The target is a predicted nuclease of the RNase H fold, HicB family, from Paraburkholderia.

Target sequence: MNILTIDNHRAVVTYDPDTDMLRGEFLGLNGGADFYASDIPTLKAEGSRSLAAFLEVCKENGIDPFRHFSGRFNARINPELHARAVETAAAEGISLNQLIERAIEHEVMT

Starting binder sequence: LHFGIRIRIPGMSVYFRPADDKTVRVVARVNGKTKEKKYSRARLEDARAAARAGLELIRLLEEEEEE

Co-folded model of the target and the binder:
Amino acid sequence: MNILTIDNHRAVVTYDPDTDMLRGEFLGLNGGADFYASDIPTLKAEGSRSLAAFLEVCKENGIDPFRHFSGRFNARINPELHARAVETAAAEGISLNQLIERAIEHEVMT
Amino acid sequence: LHFGIRIRIPGMSVYFRPADDKTVRVVARVNGKTKEKKYSRARLEDARAAARAGLELIRLLEEEEEE
């Protein structure tokens, strides 16, 4: 996954075969802002424009431009893994929720 | 200018695509309905101007829905 930072905001950059260009899309928005270019300097300029336009439209419509997460979600996992997670949490003296948060943090922080 | 924005609620999007060296096609979509218009590229270089162009088209689409 290729991440580019534009105006302190992170965007994922991929190759778009339909346009034969680079495509960026910002992460964490309450909606979306994507942008296209054939080189990195132009892509950054397009990204800055896309983000600013997104923010302006949100402002005009009274919409919070950023996505917020409660930290609550539902998961369905293998029953044997579930049992092992419960046992592991107990052995370590932490809650199942704490074990899960640590595991997720380990997976996404790299 | 080649970029787009999407607002999840109320489901709207605006795209900016080059039409030629001097013009950009702006395409707005609201609830499955589409409107587009060509603007001078120079007019849209500023992000606020680009946002206003998109909002203009969105407002026209919203007025059509009132009927």

All structures here are computed rather than measured, so every effect on binding should be read as a prediction.

The first mutant, F3W+E45M, weakens the modelled interaction. In the starting binder, Phe3 lies in the N-terminal loop against target Phe35, Arg49, Ser50 and Ala53, and Glu45, in the first helix, forms a salt bridge with target Arg49. Tryptophan finds no stable partner, and the uncharged methionine only grazes Arg49. Binder Ile7 and Leu55 also lose target Val57. Either mutation could be responsible, and the starting design remains the baseline.

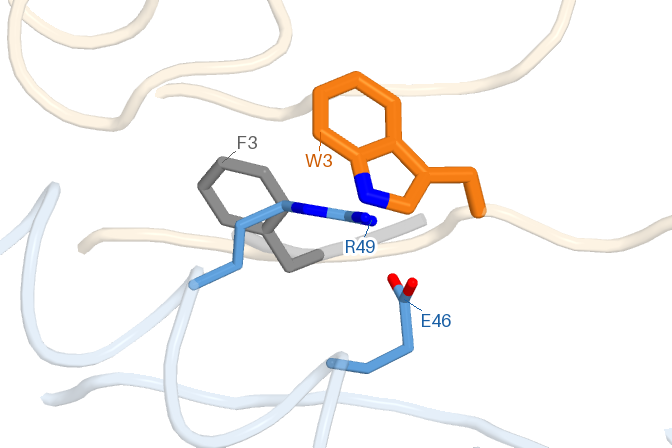
F3W near target Glu46 and Arg49, with the old side chain in gray, the new one in orange and target residues in blue. Each close-up shows one of several predicted models, with close polar atoms joined by dashes; the text follows the consensus of the predictions, so the two can differ.

With G4P+I9V, the modelled interaction gets stronger. Binder Gly4 hydrogen-bonded to target Asp34 and Ser50, whereas Pro4 rests against target Tyr36 and pairs with its backbone. In the binder's first strand, Ile9 only brushed target Ile63, but the smaller Val9 sits among Phe54, Val57 and Ile63. Binder Phe3 leaves Arg49 and gains Met21, Tyr36 and Ala37, while His2 loses Met21.

These exchanges suggest that the binder has slid along the target's strand into a register that better accommodates its hydrophobic side chains. The contributions of the two mutations cannot be separated, and both enter the baseline.

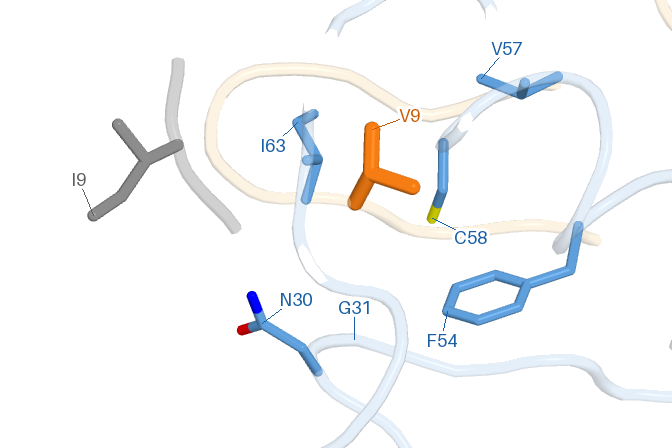
I9V among target Asn30, Gly31, Phe54, Val57, Cys58 and Ile63, with the old binder superimposed on the new pose.

R6Y is strongly disfavored by the calculation. Binder Arg6, in the first strand, pairs through its backbone with target Asp34, and with tyrosine there the complex can no longer be placed reliably. Tyrosine could in principle make the same backbone bond, so the side chain probably matters: a flexible, positive group may suit the acidic Asp34 better than a rigid ring does.

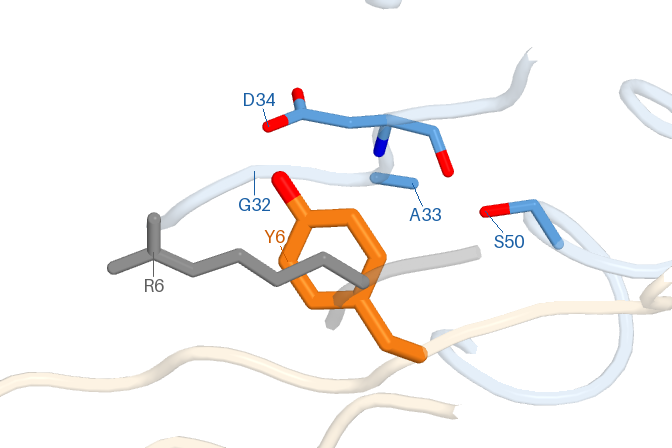
R6Y beside target Gly32, Ala33, Asp34 and Ser50, with the mutant superimposed on the earlier pose.

The mutant L1N+I5Y makes the modelled interaction much weaker. Binder Leu1 had only glancing contact with target Glu46 and Arg49, and asparagine keeps just the former. Tyr5 meets target Phe35 and Ser50, as Ile5 did. Binder Ala51 gains target Ala53, but Phe3 loses Met21, Tyr36 and Ala37. A bulkier ring at position 5 may displace the neighboring loop, although the change at position 1 could also contribute.

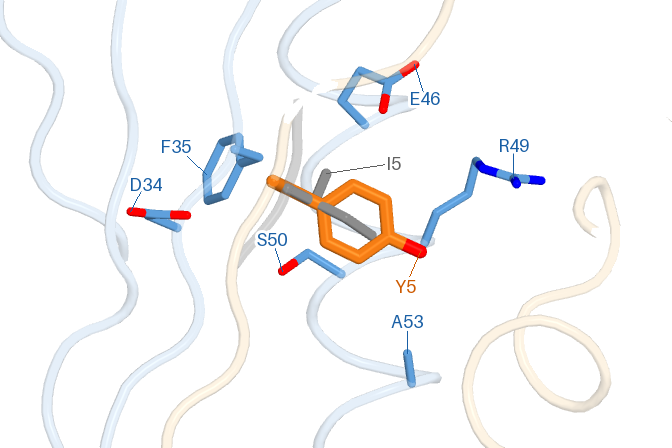
I5Y surrounded by target Asp34, Phe35, Glu46, Arg49, Ser50 and Ala53.

For F3D+I7L, the calculation is heavily unfavorable and yields no dependable arrangement of the two chains. Binder Phe3 had occupied a site formed by target Met21, Tyr36, Ala37, Thr42 and Glu46, and Ile7 had lain against Ala53 and Phe54. Aspartate would replace a large nonpolar ring with a negative charge near Glu46, while leucine lacks the β-branching that suits a strand. Both are plausible costs.

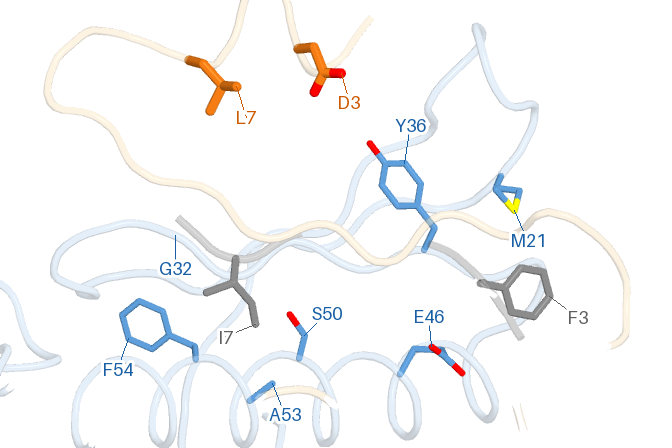
F3D and I7L on the earlier pose, with target Met21, Gly32, Tyr36, Glu46, Ser50, Ala53 and Phe54.

R8L+E45R weakens the modelled interaction considerably. In the baseline, binder Arg8 forms a salt bridge with target Glu25, lies against Gly32 and hydrogen-bonds to its backbone. The mutant adopts a different pose, with Leu8 bonded to the backbone of target Asn30 and touching Gly31. Binder Glu45 had only slight contact with target Arg49, and Arg45, which would bring like charges together, has no lasting partner.

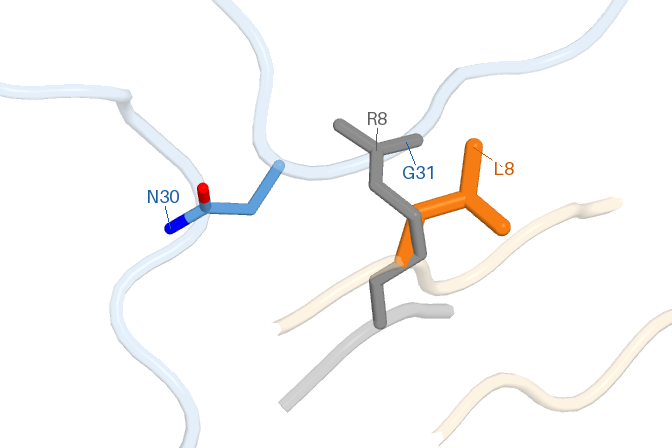
R8L near target Asn30 and Gly31, with the old binder superimposed on the new pose.

On its own, R8L is also strongly disfavored, and the binder's position becomes uncertain. This mutation is therefore sufficient for a large predicted loss, without any change at position 45. Leucine cannot pair with the charge of target Glu25, and that salt bridge may help hold the binder strand in register at Gly32.

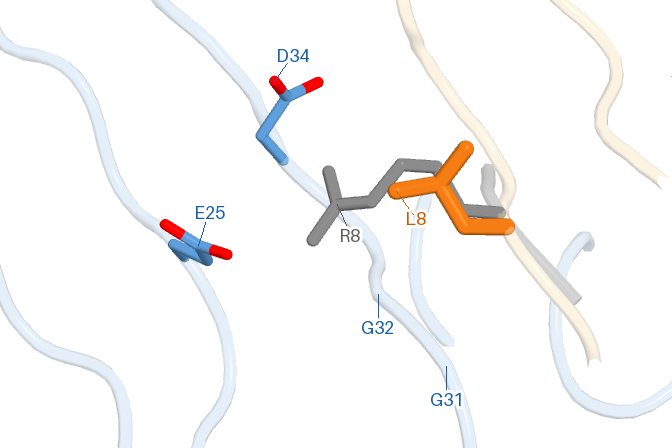
R8L with target Glu25, Gly31, Gly32 and Asp34.

Under L1E+R8Y, the modelled interaction becomes far weaker. Binder Tyr8 keeps the backbone bond to target Gly32, contacts Gly31 and Gly32, and offers Glu25 a hydrogen bond in place of the salt bridge. Glu1 loses the faint contacts of Leu1. Binder His2 and Arg6 add contacts with target Glu46 and Asp34, respectively, but Phe3 again parts from Met21, Tyr36 and Ala37. A neutral hydrogen bond may be a poor substitute for the charge pair, though L1E could share the blame.

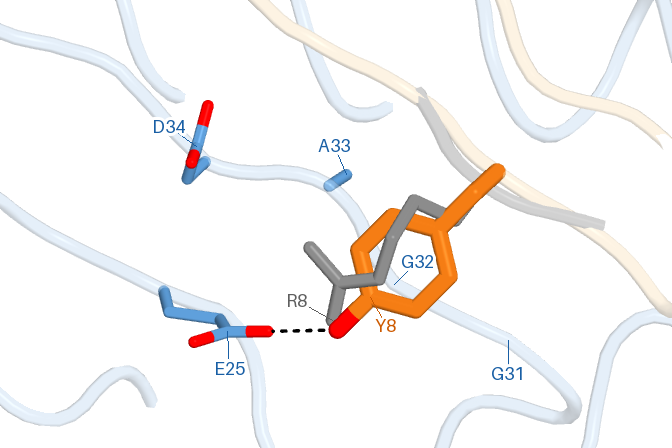
R8Y alongside target Glu25, Gly31, Gly32, Ala33 and Asp34.

The calculation strongly disfavors I7V+R8P, for which no trustworthy complex emerges. Valine shortens the binder side chain that reached target Ala53 and Phe54. Proline removes both the charge that paired with target Glu25 and the backbone NH at position 8, so it probably disrupts strand pairing at Gly32. The effect of valine alone is unknown.

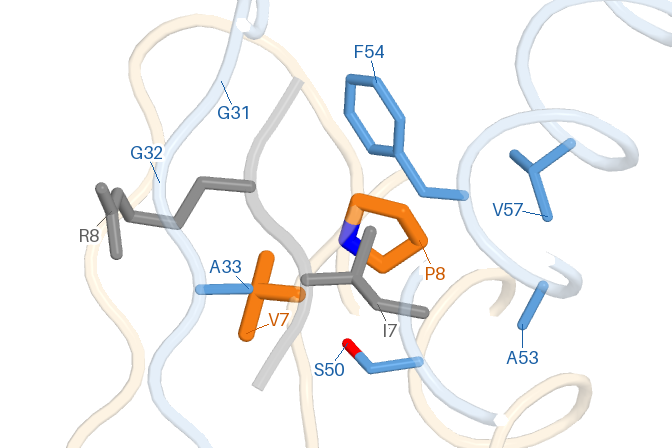
R8P and I7V with target Gly31, Gly32, Ala33, Ser50, Ala53, Phe54 and Val57.

H2Q+I7T gives a much weaker modelled interaction, again without a well-defined binding mode. Binder His2 had been only marginally in contact with target Glu46, which makes position 7 the likelier cause. Threonine keeps the β-branching of isoleucine, but it is smaller and would present a hydroxyl to the nonpolar target residues Ala53 and Phe54.

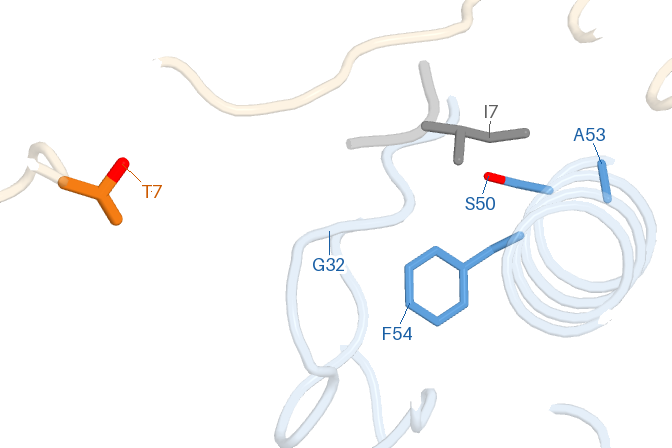
I7T on the earlier pose, near target Gly32, Ser50, Ala53 and Phe54.

P10N is favored by the calculation. Binder Pro10, in the loop after the first strand, touched target Asn30 and Ile63. Asparagine retains only Ile63, but the adjacent Val9 now also reaches target Cys58. Releasing proline's constraint on the backbone may let the end of the strand settle further into this hydrophobic patch. P10N joins G4P and I9V in the baseline.

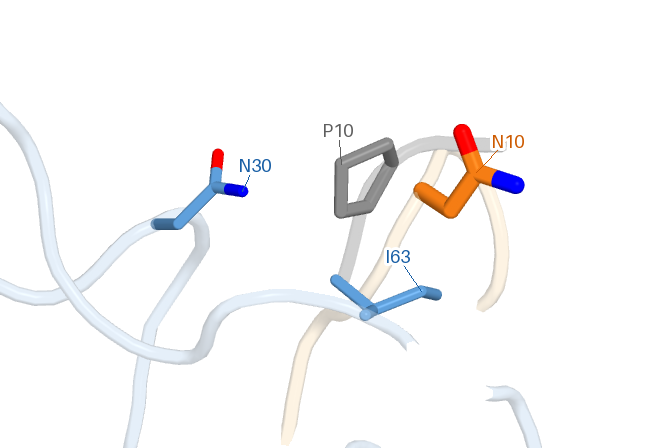
P10N next to target Asn30 and Ile63.

With L1M+E45Y, the modelled interaction weakens sharply. Binder Met1 lies against target Arg49 as Leu1 did, but Tyr45 makes no persistent contact where Glu45 had a backbone hydrogen bond to Arg49. Binder Phe3 loses target Met21, Tyr36 and Ala37, and new contacts from His2, Arg6 and Ala47 do not compensate. Losing the acid near Arg49 may unsettle this end of the interface, although neither mutation is tested alone.

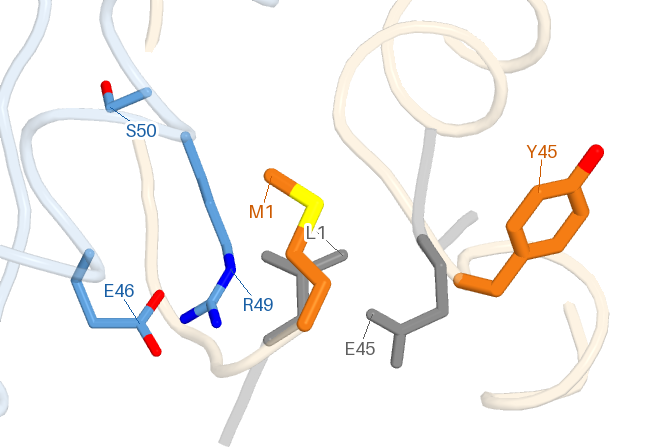
L1M and E45Y near target Glu46, Arg49 and Ser50.

L1S+I5M leaves the modelled interaction about the same. Binder Ser1 gives up target Arg49 and only skims Glu46. Met5 keeps Ser50 but not the contacts of Ile5 with Phe35, Glu46 and Arg49, and Phe3 loses Met21 and Tyr36. Binder His2, however, trades its backbone hydrogen bond to Glu46 for another hydrogen bond to that residue and leans against both Glu46 and Arg49, perhaps offsetting the losses. Neither mutation is carried forward.

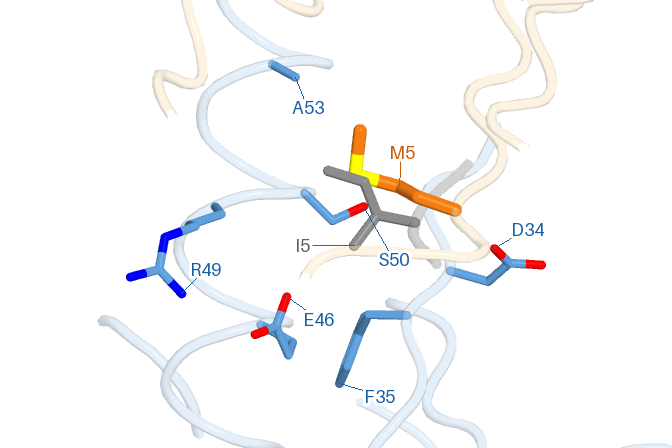
I5M with target Asp34, Phe35, Glu46, Arg49, Ser50 and Ala53.

F16W+L60E strengthens the modelled interaction. Binder Phe16, in the second strand, had no regular contact with the target, whereas the larger tryptophan reaches Ala53 on the target helix. Position 60, in the binder's second helix, stays clear of the interface as either leucine or glutamate. Binder Arg8 no longer lies against target Gly32 but keeps its backbone bond and salt bridge. The added nonpolar contact is the more direct explanation, though an indirect effect of L60E is possible. Both mutations pass into the baseline.

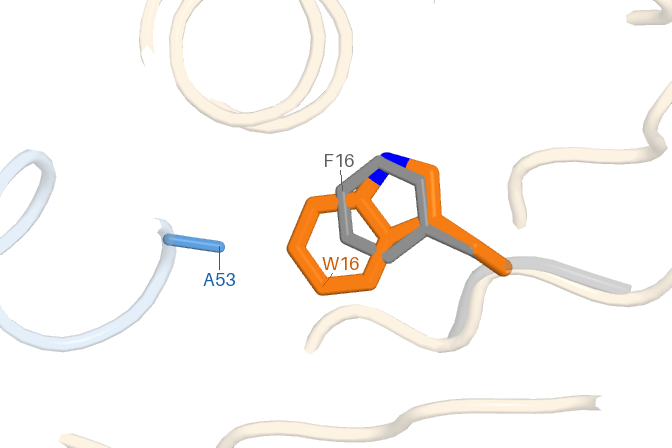
F16W with target Ala53.

For V14L+R52L, the modelled interaction is essentially unchanged. In the binder's second strand, Leu14 just reaches target Val57, where Val14 had no consistent contact. In the second helix, Leu52 rests against target Glu60 in place of the salt bridge made by Arg52, and binder Arg48 forms a new salt bridge to that glutamate. One arginine appears able to stand in for the other. The baseline is retained.

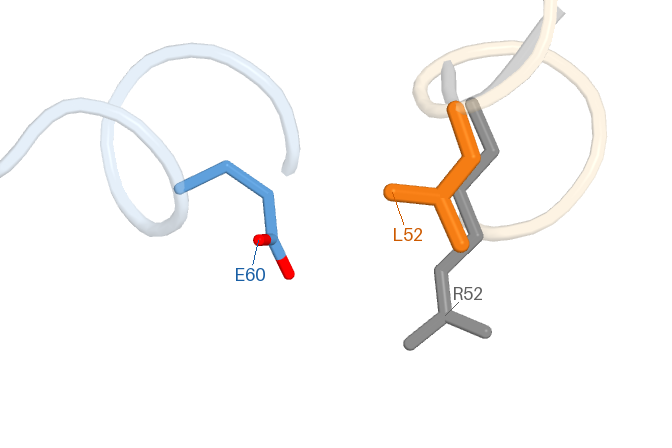
R52L beside target Glu60.

R8Q+E45I is markedly disfavored by the calculation. The mutant lacks two salt bridges, from binder Arg8 to target Glu25 and from binder Glu45 to target Arg49. The pose shifts: Gln8 pairs with the backbone of target Asn30 instead of Gly32, Ile45 has no stable contact, and Phe3 loses Met21, Tyr36 and Ala37. The similar move to Asn30 in R8L+E45R supports the inference that these charges help set the register.

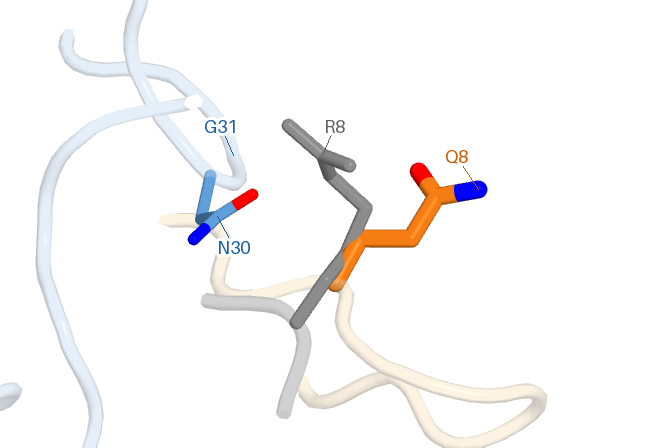
R8Q near target Asn30 and Gly31, with the old binder superimposed on the new pose.

The modelled interaction of F3Y+R8N is far weaker than that of the baseline. Binder Tyr3 holds none of the contacts Phe3 made with target Met21, Tyr36, Ala37, Thr42 and Glu46. Asn8 preserves the backbone bond to Gly32 but loses Glu25. Between them, Pro4 loses its backbone bond to Tyr36, and Ile5 loses Phe35 and Glu46. The added hydroxyl may fit the Phe3 site poorly, but the missing charge at position 8 could equally explain the result.

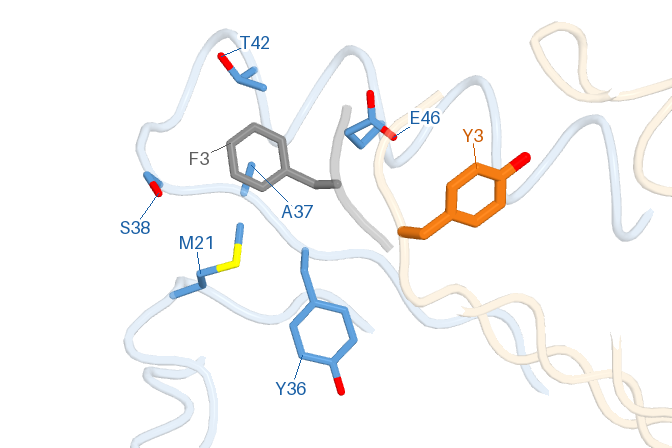
F3Y with target Met21, Tyr36, Ala37, Ser38, Thr42 and Glu46.

F3L+R8P is strongly disfavored, and the calculation finds no reliable placement for the binder. Leucine offers less surface than phenylalanine to the site around target Tyr36, and proline removes the Glu25 salt bridge along with a backbone donor for strand pairing. Since the other mutant containing R8P behaves likewise, this result says little about leucine itself.

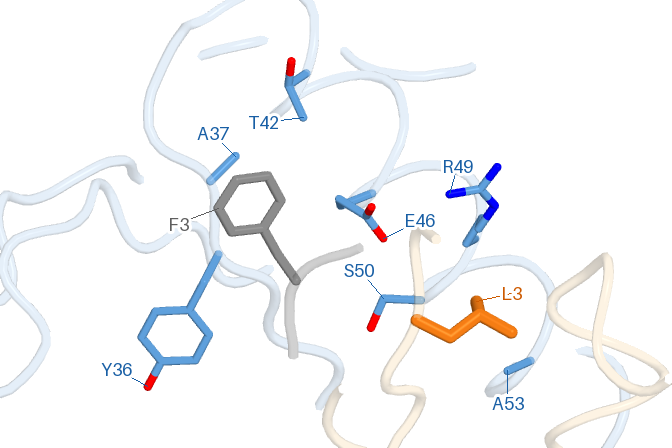
F3L on the earlier pose, with target Tyr36, Ala37, Thr42, Glu46, Arg49, Ser50 and Ala53.

The best design overall carries G4P+I9V+P10N+F16W+L60E. Its modelled interaction is far stronger than that of the starting binder, and its interface is predicted with confidence.

Final binder sequence: LHFPIRIRVNGMSVYWRPADDKTVRVVARVNGKTKEKKYSRARLEDARAAARAGLELIRELEEEEEE

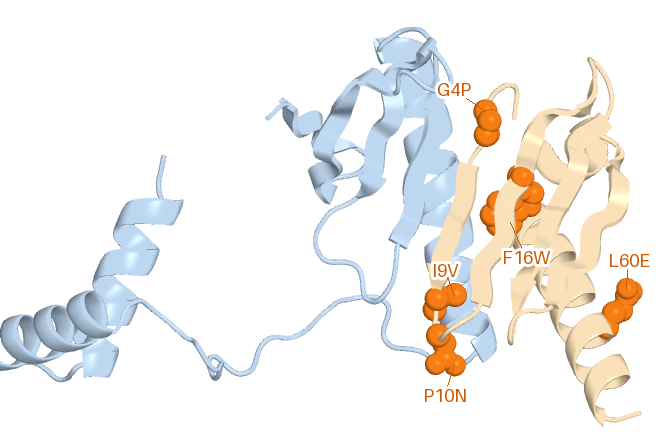
The final complex, with the target in pale blue, the binder in pale orange and side chains that differ from the start as orange spheres.

The predictions favor a binder that runs an extended segment along the target's strand, with binder Pro4, Arg6 and Arg8 pairing with the backbones of target Tyr36, Asp34 and Gly32. Both arginines meet acidic partners: Arg6 forms a salt bridge with Asp34, despite the nearby target Arg23, and Arg8 forms one with Glu25. Single mutations support keeping each of them.

The alternating binder positions call for nonpolar side chains of suitable size. Phe3 fills the site around target Met21, Tyr36 and Ala37, Ile5 lies between Phe35 and the helix at Ser50, Ile7 covers Ala33, Ala53, Phe54 and Val57, and Val9 meets Phe54, Val57, Cys58 and Ile63. Asparagine is favored over proline at position 10, and Trp16 extends the nonpolar contact at target Ala53. The binder's helices supply complementary charges, with Glu45 facing target Arg49, and Arg48 and Arg52 facing target Glu56 and Glu60.

The calculations argue most clearly against tyrosine at binder position 6 and loss of the positive charge at position 8. Every mutant that replaces Phe3, Ile7 or Glu45 is also disfavored, as is the one with tyrosine at position 5, though always in combination with another mutation. Serine and methionine at positions 1 and 5, or leucines at 14 and 52, are tolerated as pairs but bring no predicted gain.